Side-chain swaps in a minibinder against heat shock protein 15

The starting design was a helical minibinder of 63 residues, modelled with its second and third helices against a largely basic surface of heat shock protein 15 from Gammaproteobacteria. Every structure and binding outcome described here was computed, not measured.

Target sequence: MTTEQTDNVRLDKWLWAARFFKTRALAKAAVEGGKVHYNKTKAKPSRTVELGAQLRMQIGWDEKTIIVQGISDKRLGAPEAQKLYTETEDSIKKREANAQTRKTLNLGANYSDQRPNKKQRRDIIRFKNINQPD

Starting binder sequence: PYWYEELEKMTIEELNEAIDQMFDILDRGNLSPGDREDLERMYEYADYLLDQRLEEEERRKQQ

Folding the sequences together gives this model.
């Protein structure tokens, strides 16, 4: 009938279609790099995506766990892409808790352990020279 | 280049198809280095255009 065209959609293509990655090449690289688990197992980019599958993804600082709700082989606009999945409640709670912990540690770490890079150090020296008598 | 103009004429549907075809060719890895570089630039531009088209479509829906 009509489901034939959405069967056998590769994981890398689905991730791109659902807008988790800006490009399909980035999606493939993330899967190859072990940043995506399919039903709790490291996945290959060629893995066929199935309805109800659980995906756990490391995207930057965040970890997201979603349940596949739809299959698409086409990249969609954001509203339609959001219909392809549902993020789990545990995933949302973990992201919020990790962000709060990171803010707490960053306040201490950034205050005591941050070193300026070369550009920042040069700007600091220039500013001090301008504001001090010769 | 000439292919920038061809990509710029494509619709969302056409860009989706083109990106799929270009990605498959790149994934097979059976290209000279020059041909691979050219196709990669085409692919990157097609990805960029597709997202621009999708954003434009969303703006039209908001009007």
């Amino acid at each position: 009938m009509t489901t034939e065209q959405t069967d056998n959609v590769r994981l890398d293509k689905w991730l791109w279609a659902a807008r988790f990655f800006k490009t399909r090449a980035l999606a493939k690289a993330a899967v190859e790099g072990g940043k995506v688990h399919y039903n709790k197992t490291k996945a290959k980019p060629s893995r066929t995506v199935e309805l109800g599958a659980q995906l756990r993804m490391q995207i930057g600082w965040d970890e997201k766990t979603i349940i596949v709700q739809g299959i698409s082989d086409k990249r969609l606009g954001a509203p339609e892409a959001q219909k392809l999945y549902t993020e789990t409640e545990d995933s949302i709670k973990k992201r919020e808790a990790n962000a709060q912990t990171r803010k707490t540690l960053n306040l201490g770490a950034n205050y005591s352990d941050q070193r300026p890079n070369k550009k920042q150090r040069r700007d600091i020296i220039r500013f001090k020279n301008i504001n001090q008598p010769d | 280049p000439y292919w920038y103009e061809e990509l710029e004429k494509m619709t969302i549907e056409e860009l989706n198809e083109a990106i799929d075809q270009m990605f498959d060719i790149l994934d097979r890895g059976n290209l000279s280095p020059g041909d691979r570089e050219d196709l990669e630039r085409m692919y990157e531009y097609a990805d960029y255009l597709l997202d621009q088209r999708l954003e434009e479509e969303e703006r039209r829906k908001q009007q």

On binder helix 2, Glu17 formed a salt bridge with target Lys74, Asp20 with target Lys13 and Arg24, and Asp27 with target Lys28. Binder Ile19 and Leu50, one from each helix, rested on target Trp16. Along helix 3, binder Asp51 paired with target Arg19 and Arg75, and the later turns followed the target from Arg75 to Glu80. Each mutant carried swaps made in the incumbent, the best binder up to that point.

1. Asp20→Tyr with Asp47→Ser was predicted to be highly damaging. No reliable pose emerged. On helix 2, Asp20 had paired with target Lys13 and Arg24, while Asp47 on helix 3 had lain against target Thr23. Removing acids that faced a basic surface probably contributed, though the two effects could not be separated.

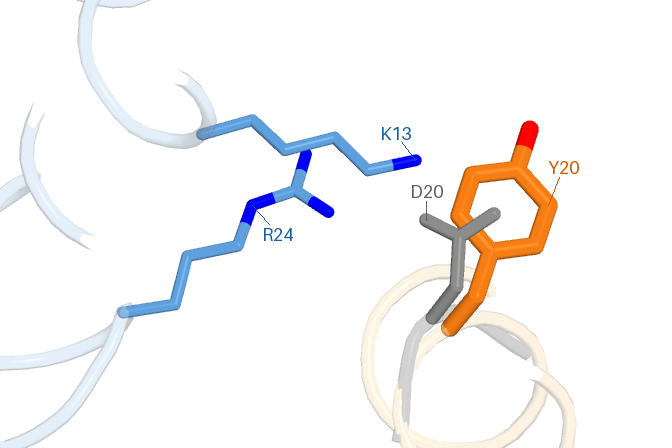
Asp20→Tyr near target Lys13 and Arg24, with the old side chain gray, the new one orange and target residues blue. Only one of the repeated predictions is pictured each time, with dashes for its possible hydrogen bonds; only those that persist from model to model count as bonds in the text.

2. Leu50→Phe with Leu54→Glu was expected to reduce affinity sharply. These helix 3 leucines had covered target Trp16, Arg75 and Leu76, and the mutant could not be placed with confidence. A bulkier ring may have crowded the patch, or a carboxylate may have been a poor substitute for nonpolar packing.

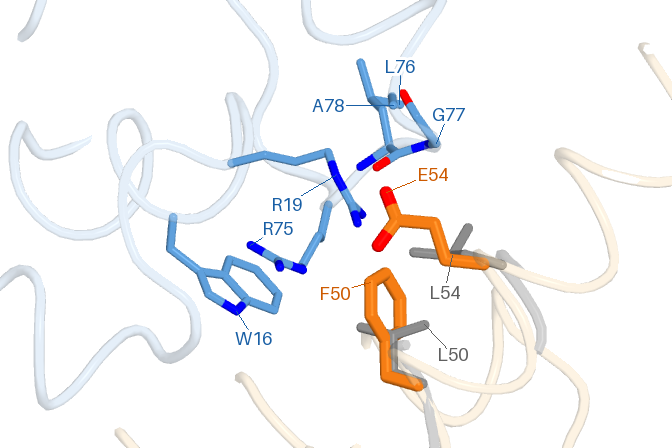
Leu50→Phe and Leu54→Glu beside target Trp16, Arg75 and Leu76.

3. Asp20→Trp was computed to be strongly unfavorable. The binding mode became uncertain. A large neutral indole cannot reproduce the salt bridges to target Lys13 and Arg24, which suggested that this site needed negative charge, a small side chain or both.

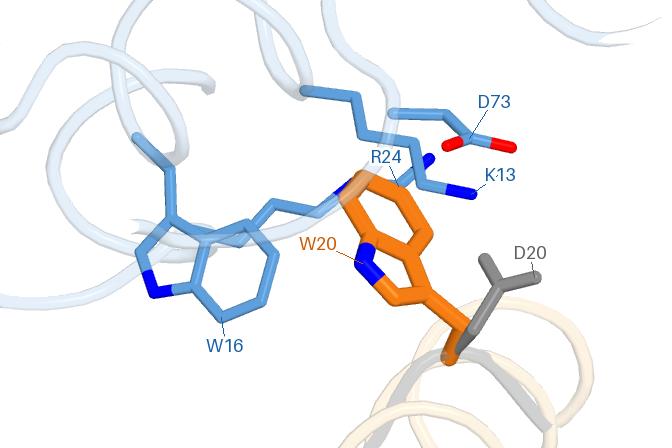
Asp20→Trp with target Lys13, Trp16 and Arg24.

4. With Tyr43→Arg, predicted binding was greatly improved, and the mutant became the incumbent. The helix 3 tyrosine had hydrogen-bonded to the backbone of target Ala25, whereas arginine only grazed that residue. The contacts did not explain the gain.

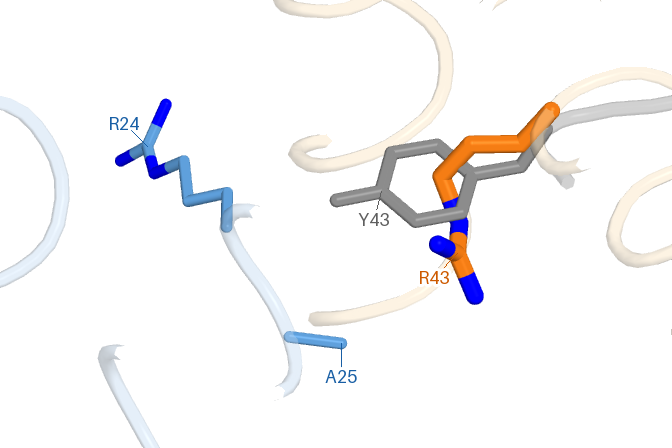
Tyr43→Arg next to target Arg24 and Ala25.

5. Asp27→Glu with Arg53→Lys was predicted to stabilize the complex, and both swaps were kept. On helix 2, Glu27 retained the salt bridge to target Lys28 and also reached target Arg10, plausibly through its extra methylene. Position 53 on helix 3 had no persistent target contact before or after, and binder Phe23 lost contact with target Ala25. The longer acid was the likelier contributor but was not tested alone.

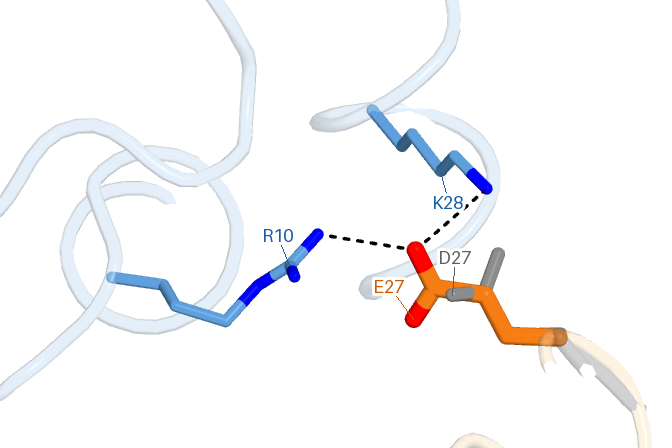
Asp27→Glu with target Arg10 and Lys28.

6. Glu27→Gln with Asp47→Gln was predicted to destabilize the complex severely. No dependable pose was found. Glu27 had paired with target Arg10 and Lys28, and Asp47 had touched target Thr23. Glutamine is polar but neutral, so lost attraction to the basic surface was a reasonable explanation at either position.

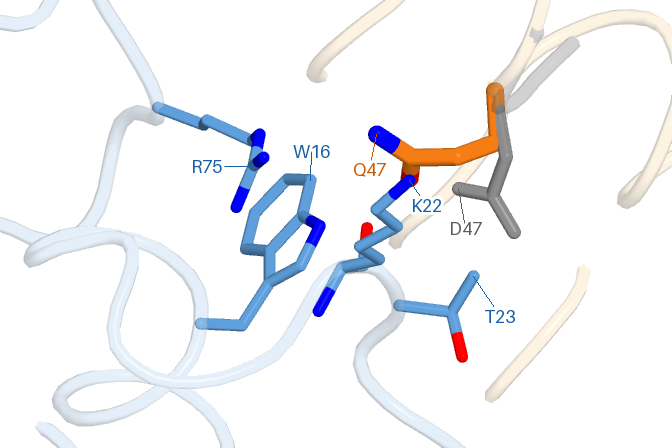
Asp47→Gln near target Lys22, Thr23 and Arg75.

7. Predicted binding was reduced by Asp20→Tyr with Asp24→Trp. The binder adopted a different pose. Where Asp20 had bridged target Lys13 and Arg24, Tyr20 lay against target Lys22 and hydrogen-bonded to the backbone of target Gln114. One helical turn along, Asp24 had just brushed target Arg24, while Trp24 sat on target Pro116. The new aromatic contacts apparently did not compensate for the original arrangement.

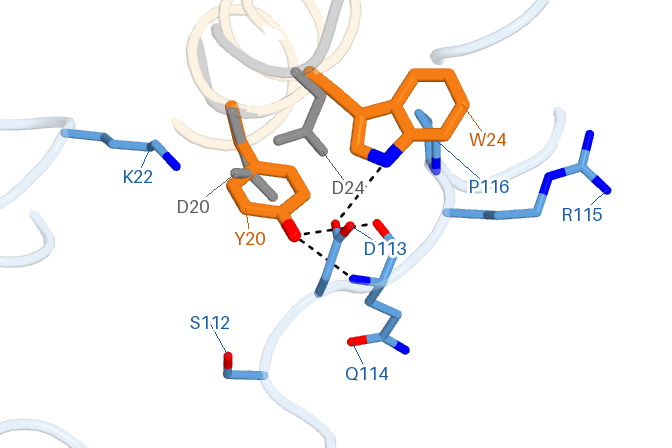
Asp20→Tyr and Asp24→Trp with target Lys22, Gln114 and Pro116.

8. Glu58→Val with Lys61→Arg was expected to enhance affinity, and this mutant replaced the incumbent. Near the end of helix 3, Val58 kept the packing against target Pro79, and Arg61 kept the salt bridge to target Glu80. Valine may have suited the proline ring better while removing an acid that had been close to target Glu80 in the starting design. Elsewhere, binder Asp51 regained its bridge to target Arg19, binder Leu54 reached target Gly77, and binder Phe23 left target Lys28. Neither swap could be credited alone.

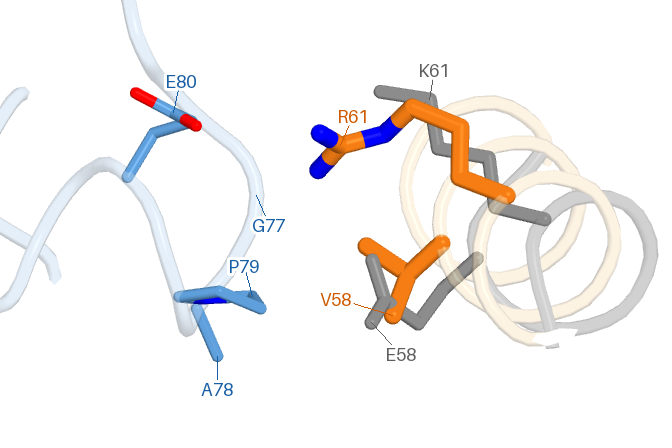
Glu58→Val and Lys61→Arg beside target Pro79 and Glu80.

9. Lys9→Arg with Arg43→Tyr was computed to be unfavorable. Position 9 on helix 1 made no lasting target contact in either form, nor did Arg43 in the incumbent. The restored tyrosine skimmed target Thr23, Arg24 and Ala25, while binder Glu13 gained a bridge to target Lys74 and binder Phe23 met target Ala25. These added contacts left the decline unexplained.

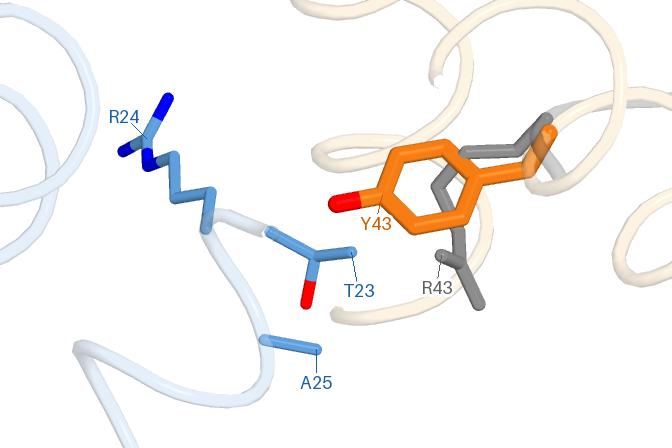
Arg43→Tyr with target Thr23, Arg24 and Ala25.

10. For Asn16→Trp with Leu54→His, predicted binding was greatly reduced. The mutant had no well-defined placement. On helix 2, Asn16 had leaned on target Lys74 and hydrogen-bonded to the backbone of target Arg75, while Leu54 had covered the same loop from Arg75 to Gly77. Tryptophan's bulk or histidine's polarity could have disturbed this fit.

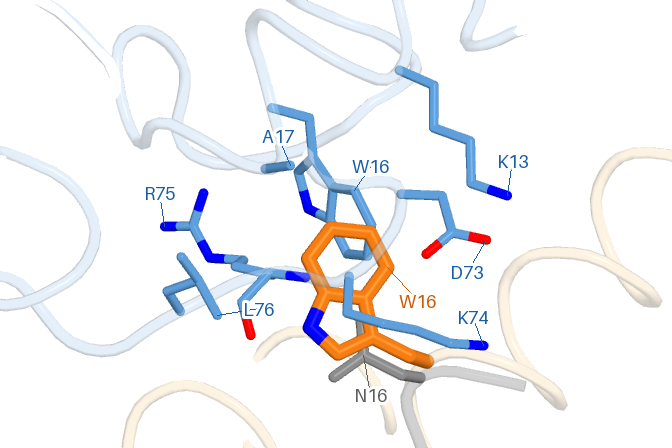
Asn16→Trp near target Trp16, Lys74 and Arg75.

11. Asn16→Ser with Phe23→Asp was predicted to be damaging. In a different pose, Ser16 hydrogen-bonded to target Lys13 and Arg24 in place of the former loop contacts. Further along helix 2, Asp23 gave up phenylalanine's packing against target Arg24 and paired with target Lys28, but also came close to target Asp12. That repulsion and the lost loop contacts may have outweighed the new bonds.

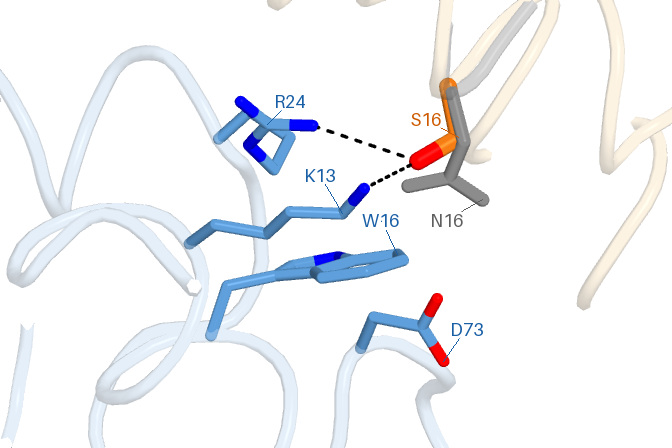
Asn16→Ser with target Lys13, Trp16 and Arg24.

12. Asn16→Gln with Asp47→Tyr was computed to be very unfavorable. No trustworthy pose was obtained. The longer amide may have missed the backbone of target Arg75, or tyrosine may have fitted poorly where a small acid had met target Thr23.

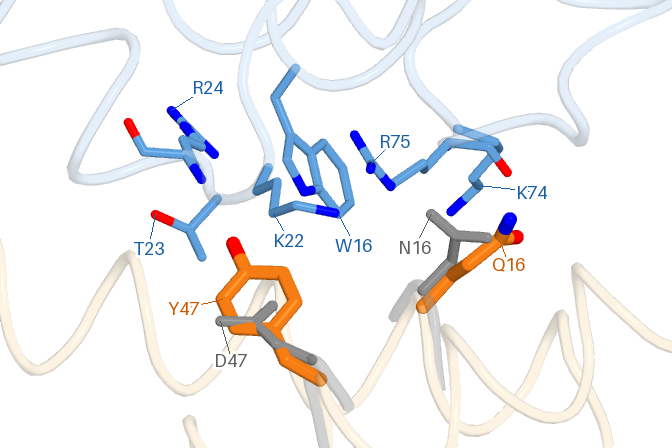
Asn16→Gln and Asp47→Tyr near target Thr23, Lys74 and Arg75.

13. Arg43→Tyr on its own was predicted to destabilize the complex greatly. Tyrosine made only glancing contact with target Arg24 and Ala25, but the pose shifted: binder Phe23 gained target Ala25, and binder Glu17 lost its bridge to target Lys74. This agreed with mutants 4 and 9. Since arginine had no steady partner on the target, its advantage may have been indirect, perhaps in how the helices were seated.

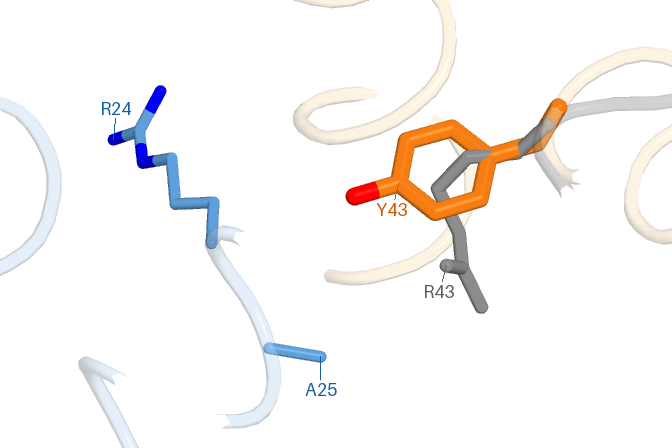
Arg43→Tyr beside target Arg24 and Ala25.

14. Val58→Met was expected to reduce affinity. Methionine still touched target Pro79, and binder Phe23 regained target Lys28. However, binder Glu17 parted from target Lys74, and binder Leu54 from target Gly77. Compact valine may have let the helix settle along the loop better than the longer methionine or the original glutamate.

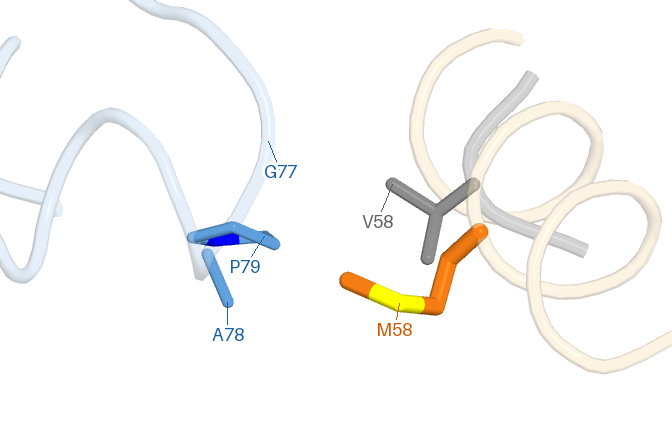
Val58→Met with target Gly77, Ala78 and Pro79.

15. Ile19→Glu with Leu54→Ile was predicted to be severely damaging. In a shifted pose, Glu19 stayed on target Trp16 and also touched target Arg24, without forming a salt bridge. Ile54 kept target Arg75 and Leu76 but lost Gly77. Binder helix 2 gained packing against target Lys13 and Lys28, while helix 3 lost it at target Thr23 and Pro79. A charge against the indole, or isoleucine's different branching, may have unseated the binder.

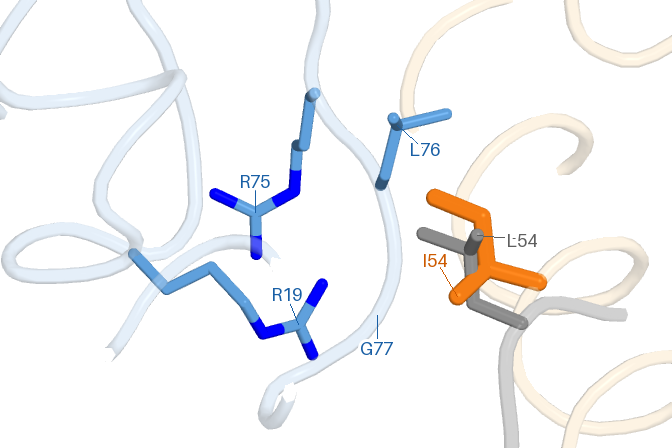
Leu54→Ile next to target Arg75, Leu76 and Gly77.

16. Phe23→Met with Arg61→His reduced predicted binding. Met23 preserved the contact with target Arg24, but His61, shorter than arginine and mostly neutral, lost the bridge to target Glu80. The pose shifted, and binder Val58 left target Pro79, although binder Glu27 recovered a bridge to target Arg10. Release of the end of helix 3 was a plausible cause.

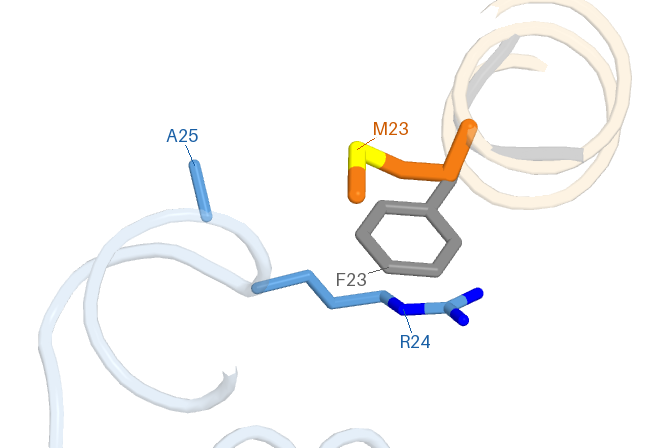
Phe23→Met with target Arg24 and Ala25.

17. Phe23→Ser with Asp51→Pro was expected to reduce affinity drastically. The binder could not be positioned reliably. Serine offers little of the surface that phenylalanine had presented to target Arg24. Proline removed the acid that had paired with target Arg19 and Arg75, and may also have distorted helix 3.

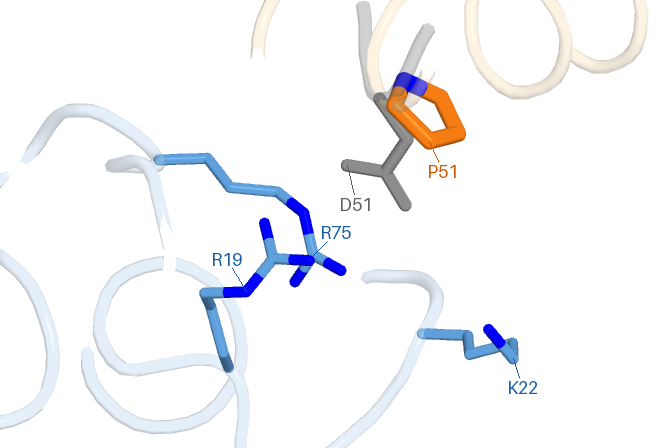
Asp51→Pro near target Arg19, Lys22 and Arg75.

The best design overall was mutant 8, which carried Asp27→Glu, Tyr43→Arg, Arg53→Lys, Glu58→Val and Lys61→Arg. Its predicted binding was greatly improved over the start, and its interface was modelled with confidence.

Final binder sequence: PYWYEELEKMTIEELNEAIDQMFDILERGNLSPGDREDLERMREYADYLLDQKLEEEVRRRQQ

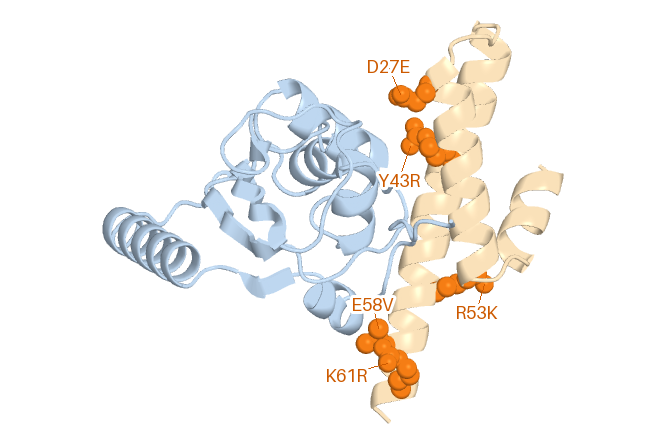
The final complex, with the target pale blue, the binder pale orange and side chains that differ from the start as orange spheres.

The predictions favored a binder that set acids around a nonpolar center. Its Glu17 faced target Lys74, its Asp20 target Lys13 and Arg24, its Glu27 target Lys28, and its Asp51 target Arg19 and Arg75. Aliphatic side chains at binder positions 19, 50 and 54 covered target Trp16 and the loop from Arg75 to Gly77. The short amide of binder Asn16 bonded to that loop's backbone, while binder Phe23 and Asp47 lay against target Arg24 and Thr23, respectively. On binder helix 3, the preferred residues were a compact valine at 58 against target Pro79, a long cation at 61 for target Glu80, and arginine at 43 despite its lack of a steady contact.

The predictions disfavored aromatics at binder position 20, tyrosine at 43 and methionine at 58. On the less direct evidence of paired swaps, they also argued against neutralizing the binder's acids at 27, 47 and 51, resizing its Asn16, or putting polar or charged residues at its nonpolar packing positions.